# Nanobody design against a bacterial nucleotidyltransferase domain protein

Let us begin with an aspartate on a loop of our target, a bacterial polymerase beta nucleotidyltransferase domain-containing protein. It places a negative charge right beside a hydrophobic patch, and our binder, a nanobody, meets both.

The target sequence is: MPGKLLKEAKLKKQILKIIFRHIPKETCTIFLFGSLAQNKAYPSSDIDIGIVRDQALKNSLLVKIKQELEQVKTLRDIDVVDFSSIQDKDFLKIALKEVKIWHQTSRSRLDLNNLKKLIAG

The starting binder is: QVQLVESGGGLVQVGGSLRLSCVVSGSIGYIGLMGWYRQAPGKRREMVADILTRSSIYYAGSVKGRFTISRDNAKKTSYLQMNNVKPEDTGVYYCRLDNGGDYWGQGTQVTVSS

Predicted complex (target, then binder):
Amino acid sequence: MPGKLLKEAKLKKQILKIIFRHIPKETCTIFLFGSLAQNKAYPSSDIDIGIVRDQALKNSLLVKIKQELEQVKTLRDIDVVDFSSIQDKDFLKIALKEVKIWHQTSRSRLDLNNLKKLIAG
Amino acid sequence: QVQLVESGGGLVQVGGSLRLSCVVSGSIGYIGLMGWYRQAPGKRREMVADILTRSSIYYAGSVKGRFTISRDNAKKTSYLQMNNVKPEDTGVYYCRLDNGGDYWGQGTQVTVSS
Repeated sequence: MPGKLLKEAKLKKQILKIIFRHIPKETCTIFLFGSLAQNKAYPSSDIDIGIVRDQALKNSLLVKIKQELEQVKTLRDIDVVDFSSIQDKDFLKIALKEVKIWHQTSRSRLDLNNLKKLIAG
Repeated sequence: QVQLVESGGGLVQVGGSLRLSCVVSGSIGYIGLMGWYRQAPGKRREMVADILTRSSIYYAGSVKGRFTISRDNAKKTSYLQMNNVKPEDTGVYYCRLDNGGDYWGQGTQVTVSS
């Protein structure tokens, strides 16, 4: 169990490092969603990562982040999704119910609660 | 010029199965949220299933347990597997893509007969 916990914390750090090469960490909130966030994951389940910012990421930047994440040595597939680009508010209400925050800047007005309020409005 | 092309619709007997496919074509680097919607005659278009990732999938209550949505990102394709179909599943099924833009296919007819 200790080795598993260390590997997951190390994996989280690697993923965040890659993301922060492209996105200033003071401008974004990064969270897990999907099966890992819901405590329904299998050992080889995907790592589903959501990003929220004031503005949606350019598609070219998101593609570059995805490509760099493919180089991380893990048996899990890593998905990264720009939640700020999703327009379907009914979907967002459901998808954001069960997430695990990995990074949330103290200067950000875009935490998950603010996003949920914007969806409700 | 993103285009969504549905296929796989047709006539299916009550209790039977049918598989719908939606291929995204055009110059697109990020796909985002894919979904299936349906519209029966005289009714509003309703969500059937949405998929963001393999572990972020949501169904309308009326189809949960009978329908399965999946996607193949390499082929830019989503699938809707319809099992144990009922007469109320009859309608035109539309594929949707939400990546900041909002894209719809032209629809494919599904008719459930007894």

All structures and outcomes here come from computed models of the interface, not from measurement. Numbering is sequential along each chain and follows no antibody scheme.

That aspartate is target D88, initially met by binder residues including framework Y37 and CDR3 R96 and D98. CDR2 covers the target's hydrophobic F33, V81, F83, I86 and F91 and reaches its acidic D46, D48, D77 and D79. CDR1 lies along the target helix bearing N59, L62 and K66. Each trial modifies the running best and is compared with it.

Trial 1. S56V/G100N ranks higher than the start and becomes the running best. In CDR2, valine rests on target F33 as serine did, plausibly a better partner for the ring. In CDR3, asparagine keeps the backbone hydrogen bond to target S85 and adds packing there. Binder R96 gains packing on target D88, while binder L33 leaves D88 and binder S55 leaves target S35. Either change could be responsible.

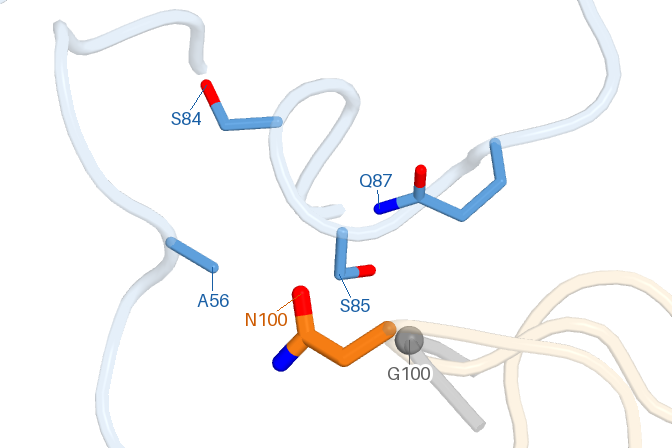
G100N, with the old residue gray, the new one orange, and target A56, S84, S85 and Q87 blue. In every panel, a dashed line is a polar contact in that particular model; the text goes by what most predictions agree on, which may be fewer bonds.

Trial 2. With G29L/G101R, predicted binding is improved, and both changes carry forward. The CDR1 glycine only grazed target V63, whereas leucine settles against target S60. In CDR3, position 101 goes from brushing target S85 and Q87 to brushing Q87 alone. The added packing may explain the gain, though neither change is isolated.

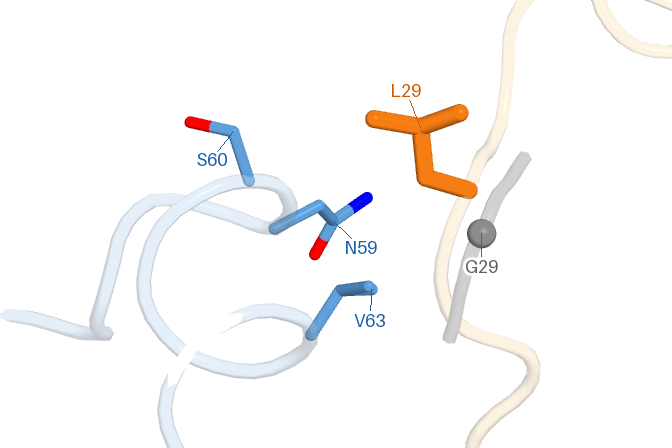
G29L beside target N59, S60 and V63.

Trial 3. T53D/R54Y ranks far lower, and we keep the running best. In CDR2, T53 lay against target F33 and D79, and R54 formed salt bridges with target D46 and D77. The variant cannot be placed reliably, but adding a negative charge while removing a positive one probably suits this acidic patch poorly.

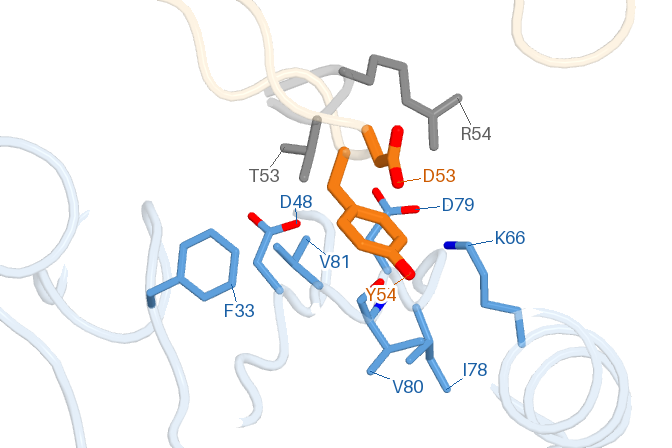
T53D/R54Y laid onto the earlier pose, near target F33, D48, D79 and V81.

Trial 4. For T53K/R96M, the predicted effect is strongly negative. No dependable binding position emerges. Methionine cannot replace the salt bridge from binder R96 to target D88, and lysine may be too long for threonine's place against target F33 and D79, however attractive its charge looks.

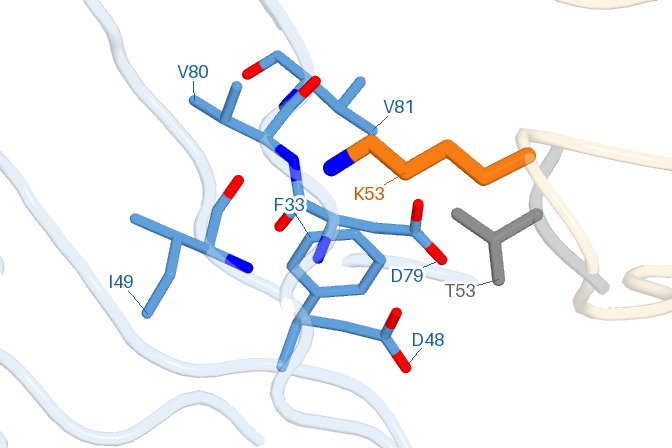
T53K laid onto the earlier pose, among target F33, D48, D79 and V81.

Trial 5. L29F/R54H sharply reduces predicted binding. Binder L29 had rested on target S60, and the variant's own contacts are uncertain. Histidine is shorter than arginine and mostly neutral, so losing the salt bridges to target D46 and D77 is a reasonable suspicion.

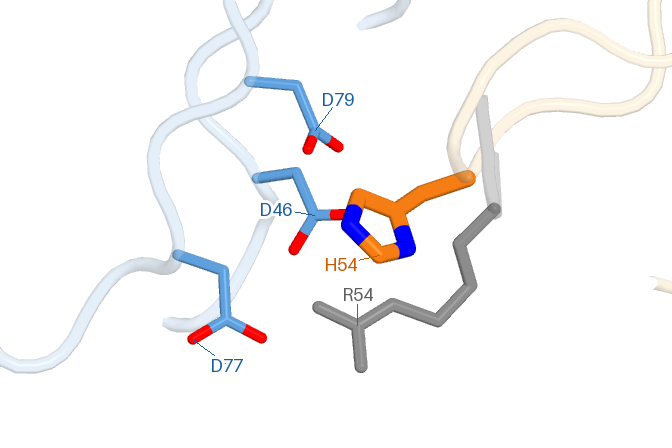
R54H overlaid on the earlier pose, with target D46, D77 and D79.

Trial 6. Under R54L/Y58H, the modelled interface deteriorates severely. Again the binder has no trustworthy placement. Leucine offers no charge to target D46 and D77, and histidine, further along CDR2, has less hydrophobic surface than tyrosine for target F91 and I94. Both could contribute.

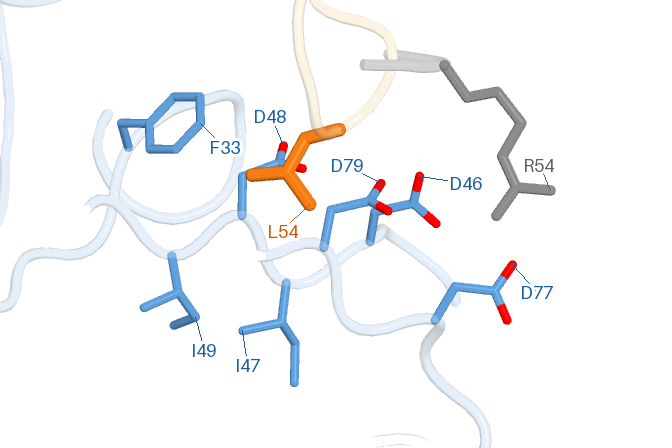
R54L overlaid on the earlier pose, with target D46, D48, D77 and D79.

Trial 7. Under Y58R/N99Q, the modelled interface improves, giving a new running best. Arginine keeps tyrosine's packing on target F91 and I94 and adds a salt bridge to D88. A long hydrocarbon stem with a charged tip seems well suited to this boundary. Binder Q99, like the asparagine before it, only skims target N59 and S85, but we cannot exclude a contribution. CDR1 also adjusts: L29 moves from target S60 to V63, and the backbones of binder L29 and Y30 hydrogen-bond to target N59.

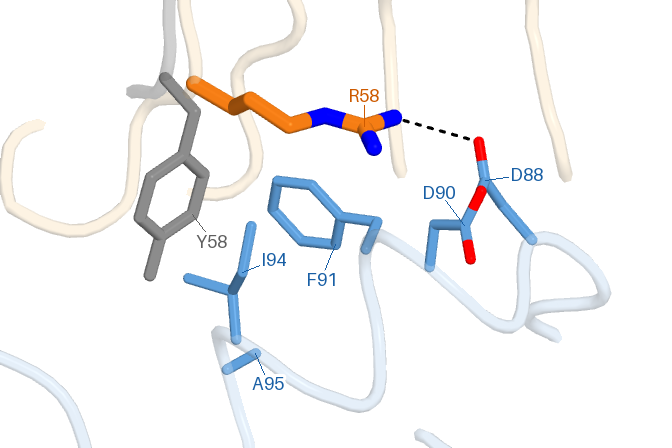
Y58R with target D88, D90, F91, I94 and A95.

Trial 8. Y30L/D98F ranks far below the running best. Binder position 30 loses its hold on target N59, L62 and K66. In CDR3, D98 had packed against target I86 and Q87 and hydrogen-bonded to the backbone of Q87 and D88; phenylalanine simply leans on S85. Binder R96 also loses its salt bridge. Those backbone bonds may be what makes an aspartate useful so near the target's own negative charge.

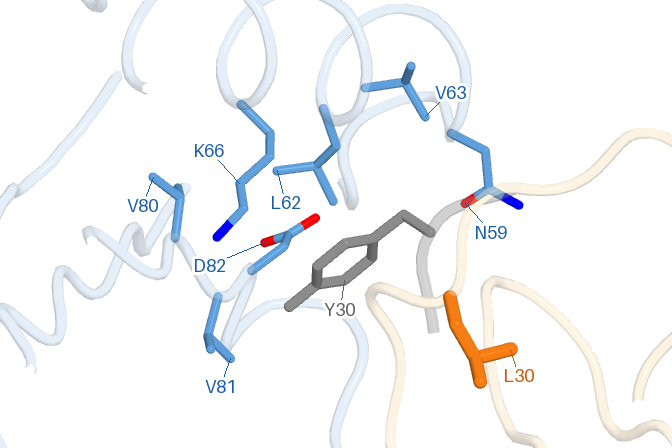
Y30L near target N59, L62, V63 and K66.

Trial 9. R96Y/D98Y has a large negative predicted effect. Neither tyrosine finds a stable partner, so the salt bridge to target D88 and the bonds to that loop's backbone disappear. CDR1 loses its backbone bonds to target N59 too. Aromatic bulk appears a poor substitute for this polar CDR3 pair.

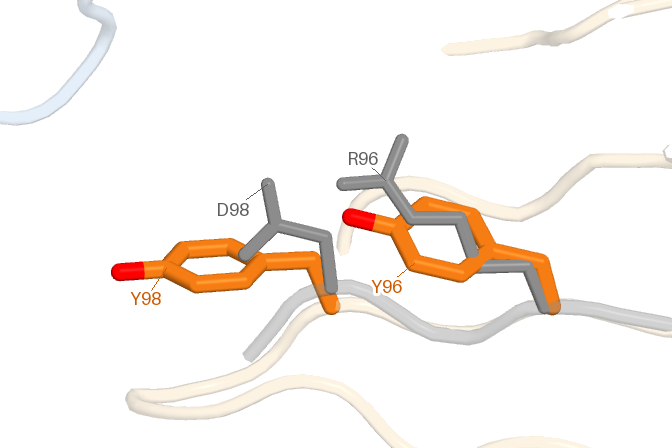
R96Y/D98Y, with the old binder laid onto the new pose and no target residue close enough to draw.

Trial 10. With T53L/Q99V, predicted binding is reduced. In the running best, binder T53 now touches target F33 and hydrogen-bonds to D48. Leucine extends the packing to target D79 and V81 but gives up that bond, while binder V99 hardly reaches target S85. Extra contact need not help, perhaps because it puts a larger nonpolar group against carboxylates.

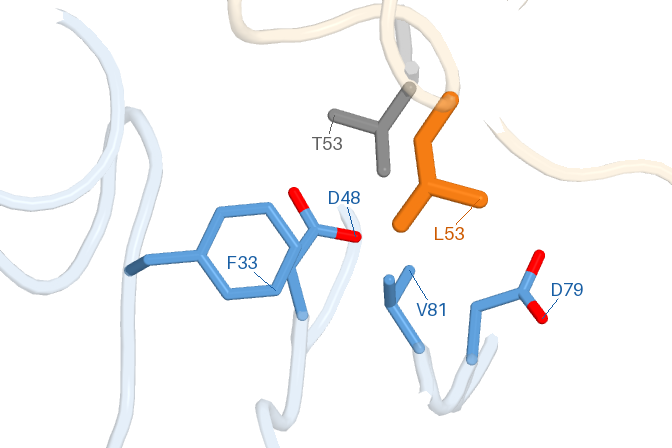
T53L among target F33, D48, D79 and V81.

Trial 11. Y30L/T53A leaves predicted binding essentially unchanged, so the running best stays. Leucine preserves tyrosine's contacts with target N59, L62 and K66 and adds V63. Alanine loses the bond to target D48 but sits against F33 and D79, so that bond looks dispensable here. Since Y30L is tolerated in this pairing, D98F becomes the likelier cause of the drop in trial 8.

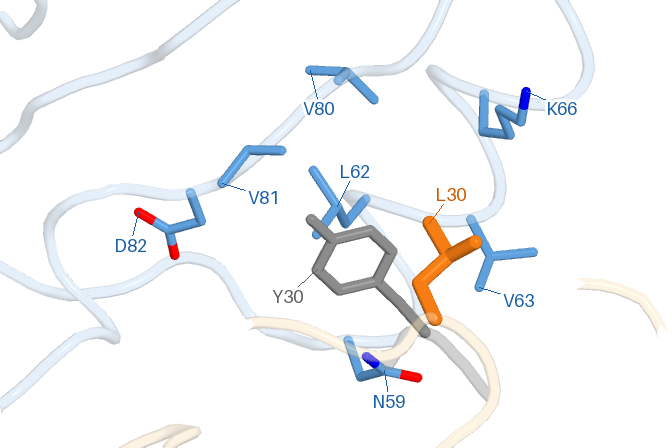
Y30L alongside target N59, L62, V63 and K66.

Trial 12. L33A/R54K ranks lower. In CDR1, alanine still touches target F91, as leucine did. Lysine keeps the salt bridge to target D77 but loses D46. Arginine's broad charged head may be needed to span both, although the smaller side chain at binder position 33 could also cost something.

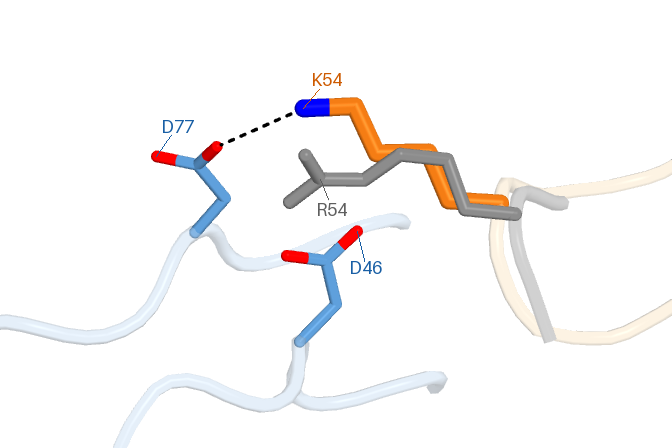
R54K with target D46 and D77.

Trial 13. The predicted effect of L29F/R96Y is negative. Phenylalanine retains the backbone bond to target N59 but loses leucine's packing on V63, and tyrosine makes only glancing contact with target D88 in place of a salt bridge. The drop is milder than in trials 5 and 9, suggesting that R54H and D98Y added to those losses.

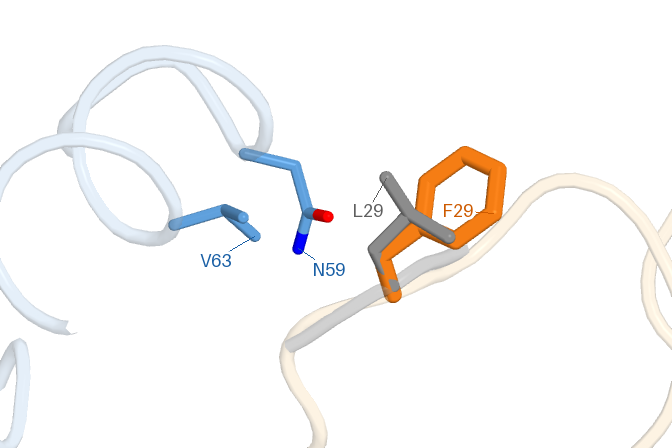
L29F beside target N59 and V63.

Trial 14. With Y30F/T53N, the modelled interface deteriorates. Phenylalanine keeps the backbone bond to target N59 but leaves L62 and K66. Asparagine hydrogen-bonds to target D48 and D79 yet loses F33, while binder L52 parts from target F83 and I86. The added polar contact apparently fails to repay the lost packing.

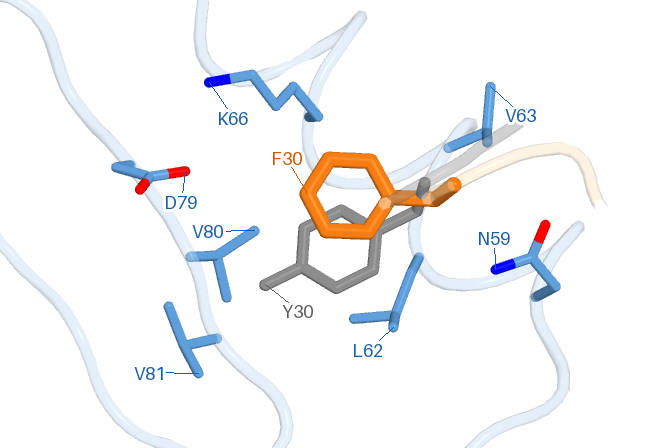
Y30F near target N59, L62, V63 and K66.

Trial 15. I28D/Y30T ranks about level with the running best and is not kept. Where isoleucine scarcely met target N59, aspartate bonds to it through the backbone and also engages S60. Threonine still packs against target L62 and K66, but binder positions 29 and 30 lose their backbone bonds to N59. CDR1 seems to trade one set of contacts for a comparable one.

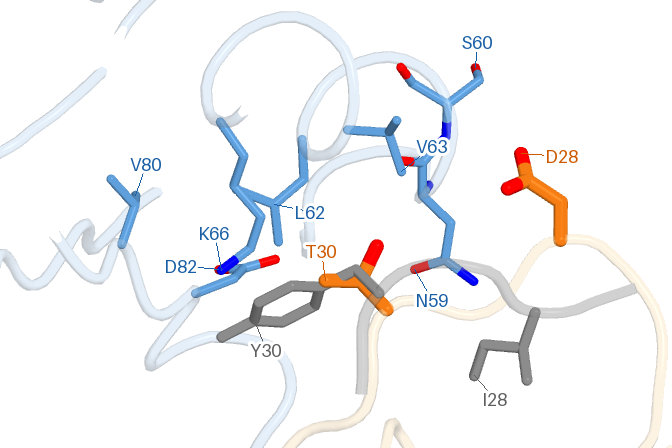
I28D/Y30T with target N59, S60, L62 and K66.

Trial 16. For L52S/S55Y, predicted binding is greatly reduced. Binder L52 had nestled among target F33, V81, F83, I86 and F91, while binder S55 hydrogen-bonded to target D48 and the S35 backbone. With no reliable arrangement to inspect, we can only infer that serine underfills the hydrophobic patch, that tyrosine crowds a small polar site, or both.

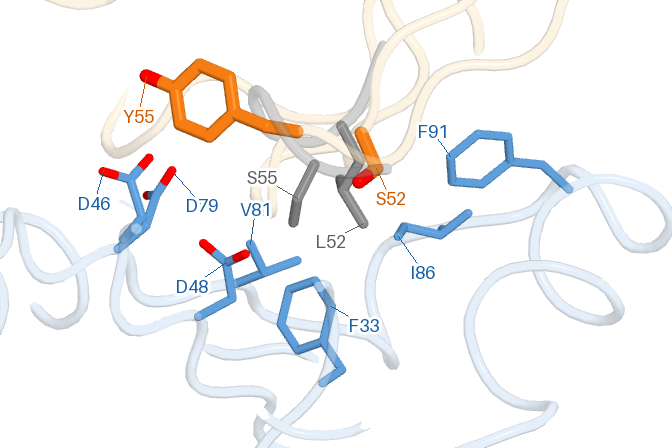
L52S/S55Y laid onto the earlier pose, with target F33, D48, V81, I86 and F91.

Trial 17. L33F/S55N has a negative predicted effect. The binder's new phenylalanine reaches target I86 and D88 as well as F91. Asparagine bonds to target D46, abandoning serine's bonds to S35 and D48. The serine may simply fit better, or the larger ring may be unwelcome beside target D88.

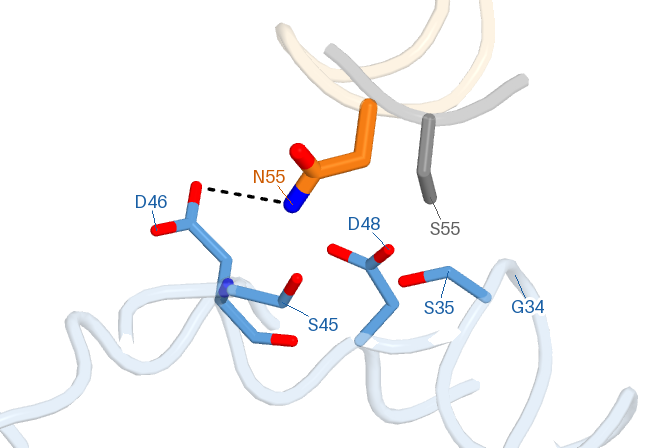
S55N among target G34, S35, S45, D46 and D48.

Trial 18. R58W/N100H ranks lower. Histidine reproduces asparagine's contacts with target S85. Tryptophan still lies on target F91 and I94 but cannot form the salt bridge to D88, and binder V56 loses contact with target F91 and A95. This points toward position 58 without isolating it.

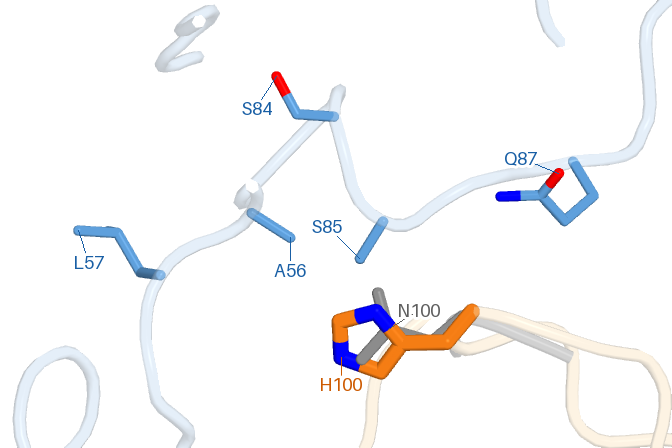
N100H beside target A56, S84, S85 and Q87.

The overall best is therefore the design from trial 7, carrying G29L/S56V/Y58R/N99Q/G100N/G101R. It ranks far higher than the start, and its interface is predicted with confidence.

Its sequence is: QVQLVESGGGLVQVGGSLRLSCVVSGSILYIGLMGWYRQAPGKRREMVADILTRSVIRYAGSVKGRFTISRDNAKKTSYLQMNNVKPEDTGVYYCRLDQNRDYWGQGTQVTVSS

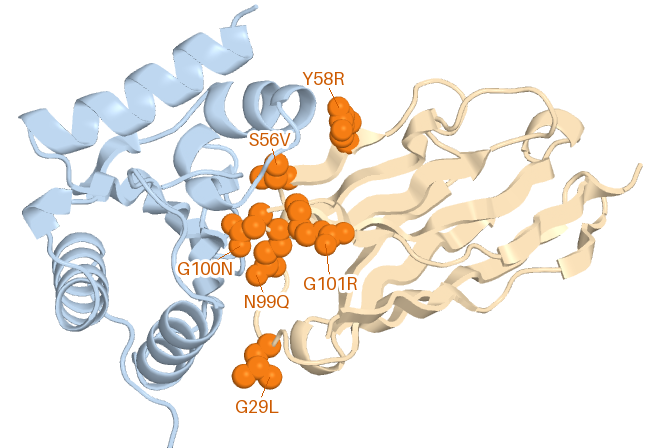
The whole final complex, with the target pale blue, the binder pale orange and side chains that differ from the start as orange spheres.

So what does this target want? Because the changes come in pairs, preferences at single positions remain inferences. The predictions favor a hydrophobic centre in CDR2, with binder L52 and V56 against the patch around target F33 and F91. Around it they favor arginines: binder R54 spanning target D46 and D77, and binder R58 and R96 both pairing with target D88. Near target D48 they prefer small side chains, with serine at binder position 55 and threonine, or perhaps alanine, at 53.

In CDR3, the predictions favor D98 holding the backbone of target Q87 and D88, with N100 against target S85. CDR1 looks more accommodating: L29 and Y30 suit the target helix, and leucine or threonine at 30 is tolerated in the pairings tried. The predictions argue against replacing those three arginines, putting larger or charged residues at binder positions 53 and 55, shrinking L52 to a polar residue, or introducing aromatic rings at 29, 96 and 98.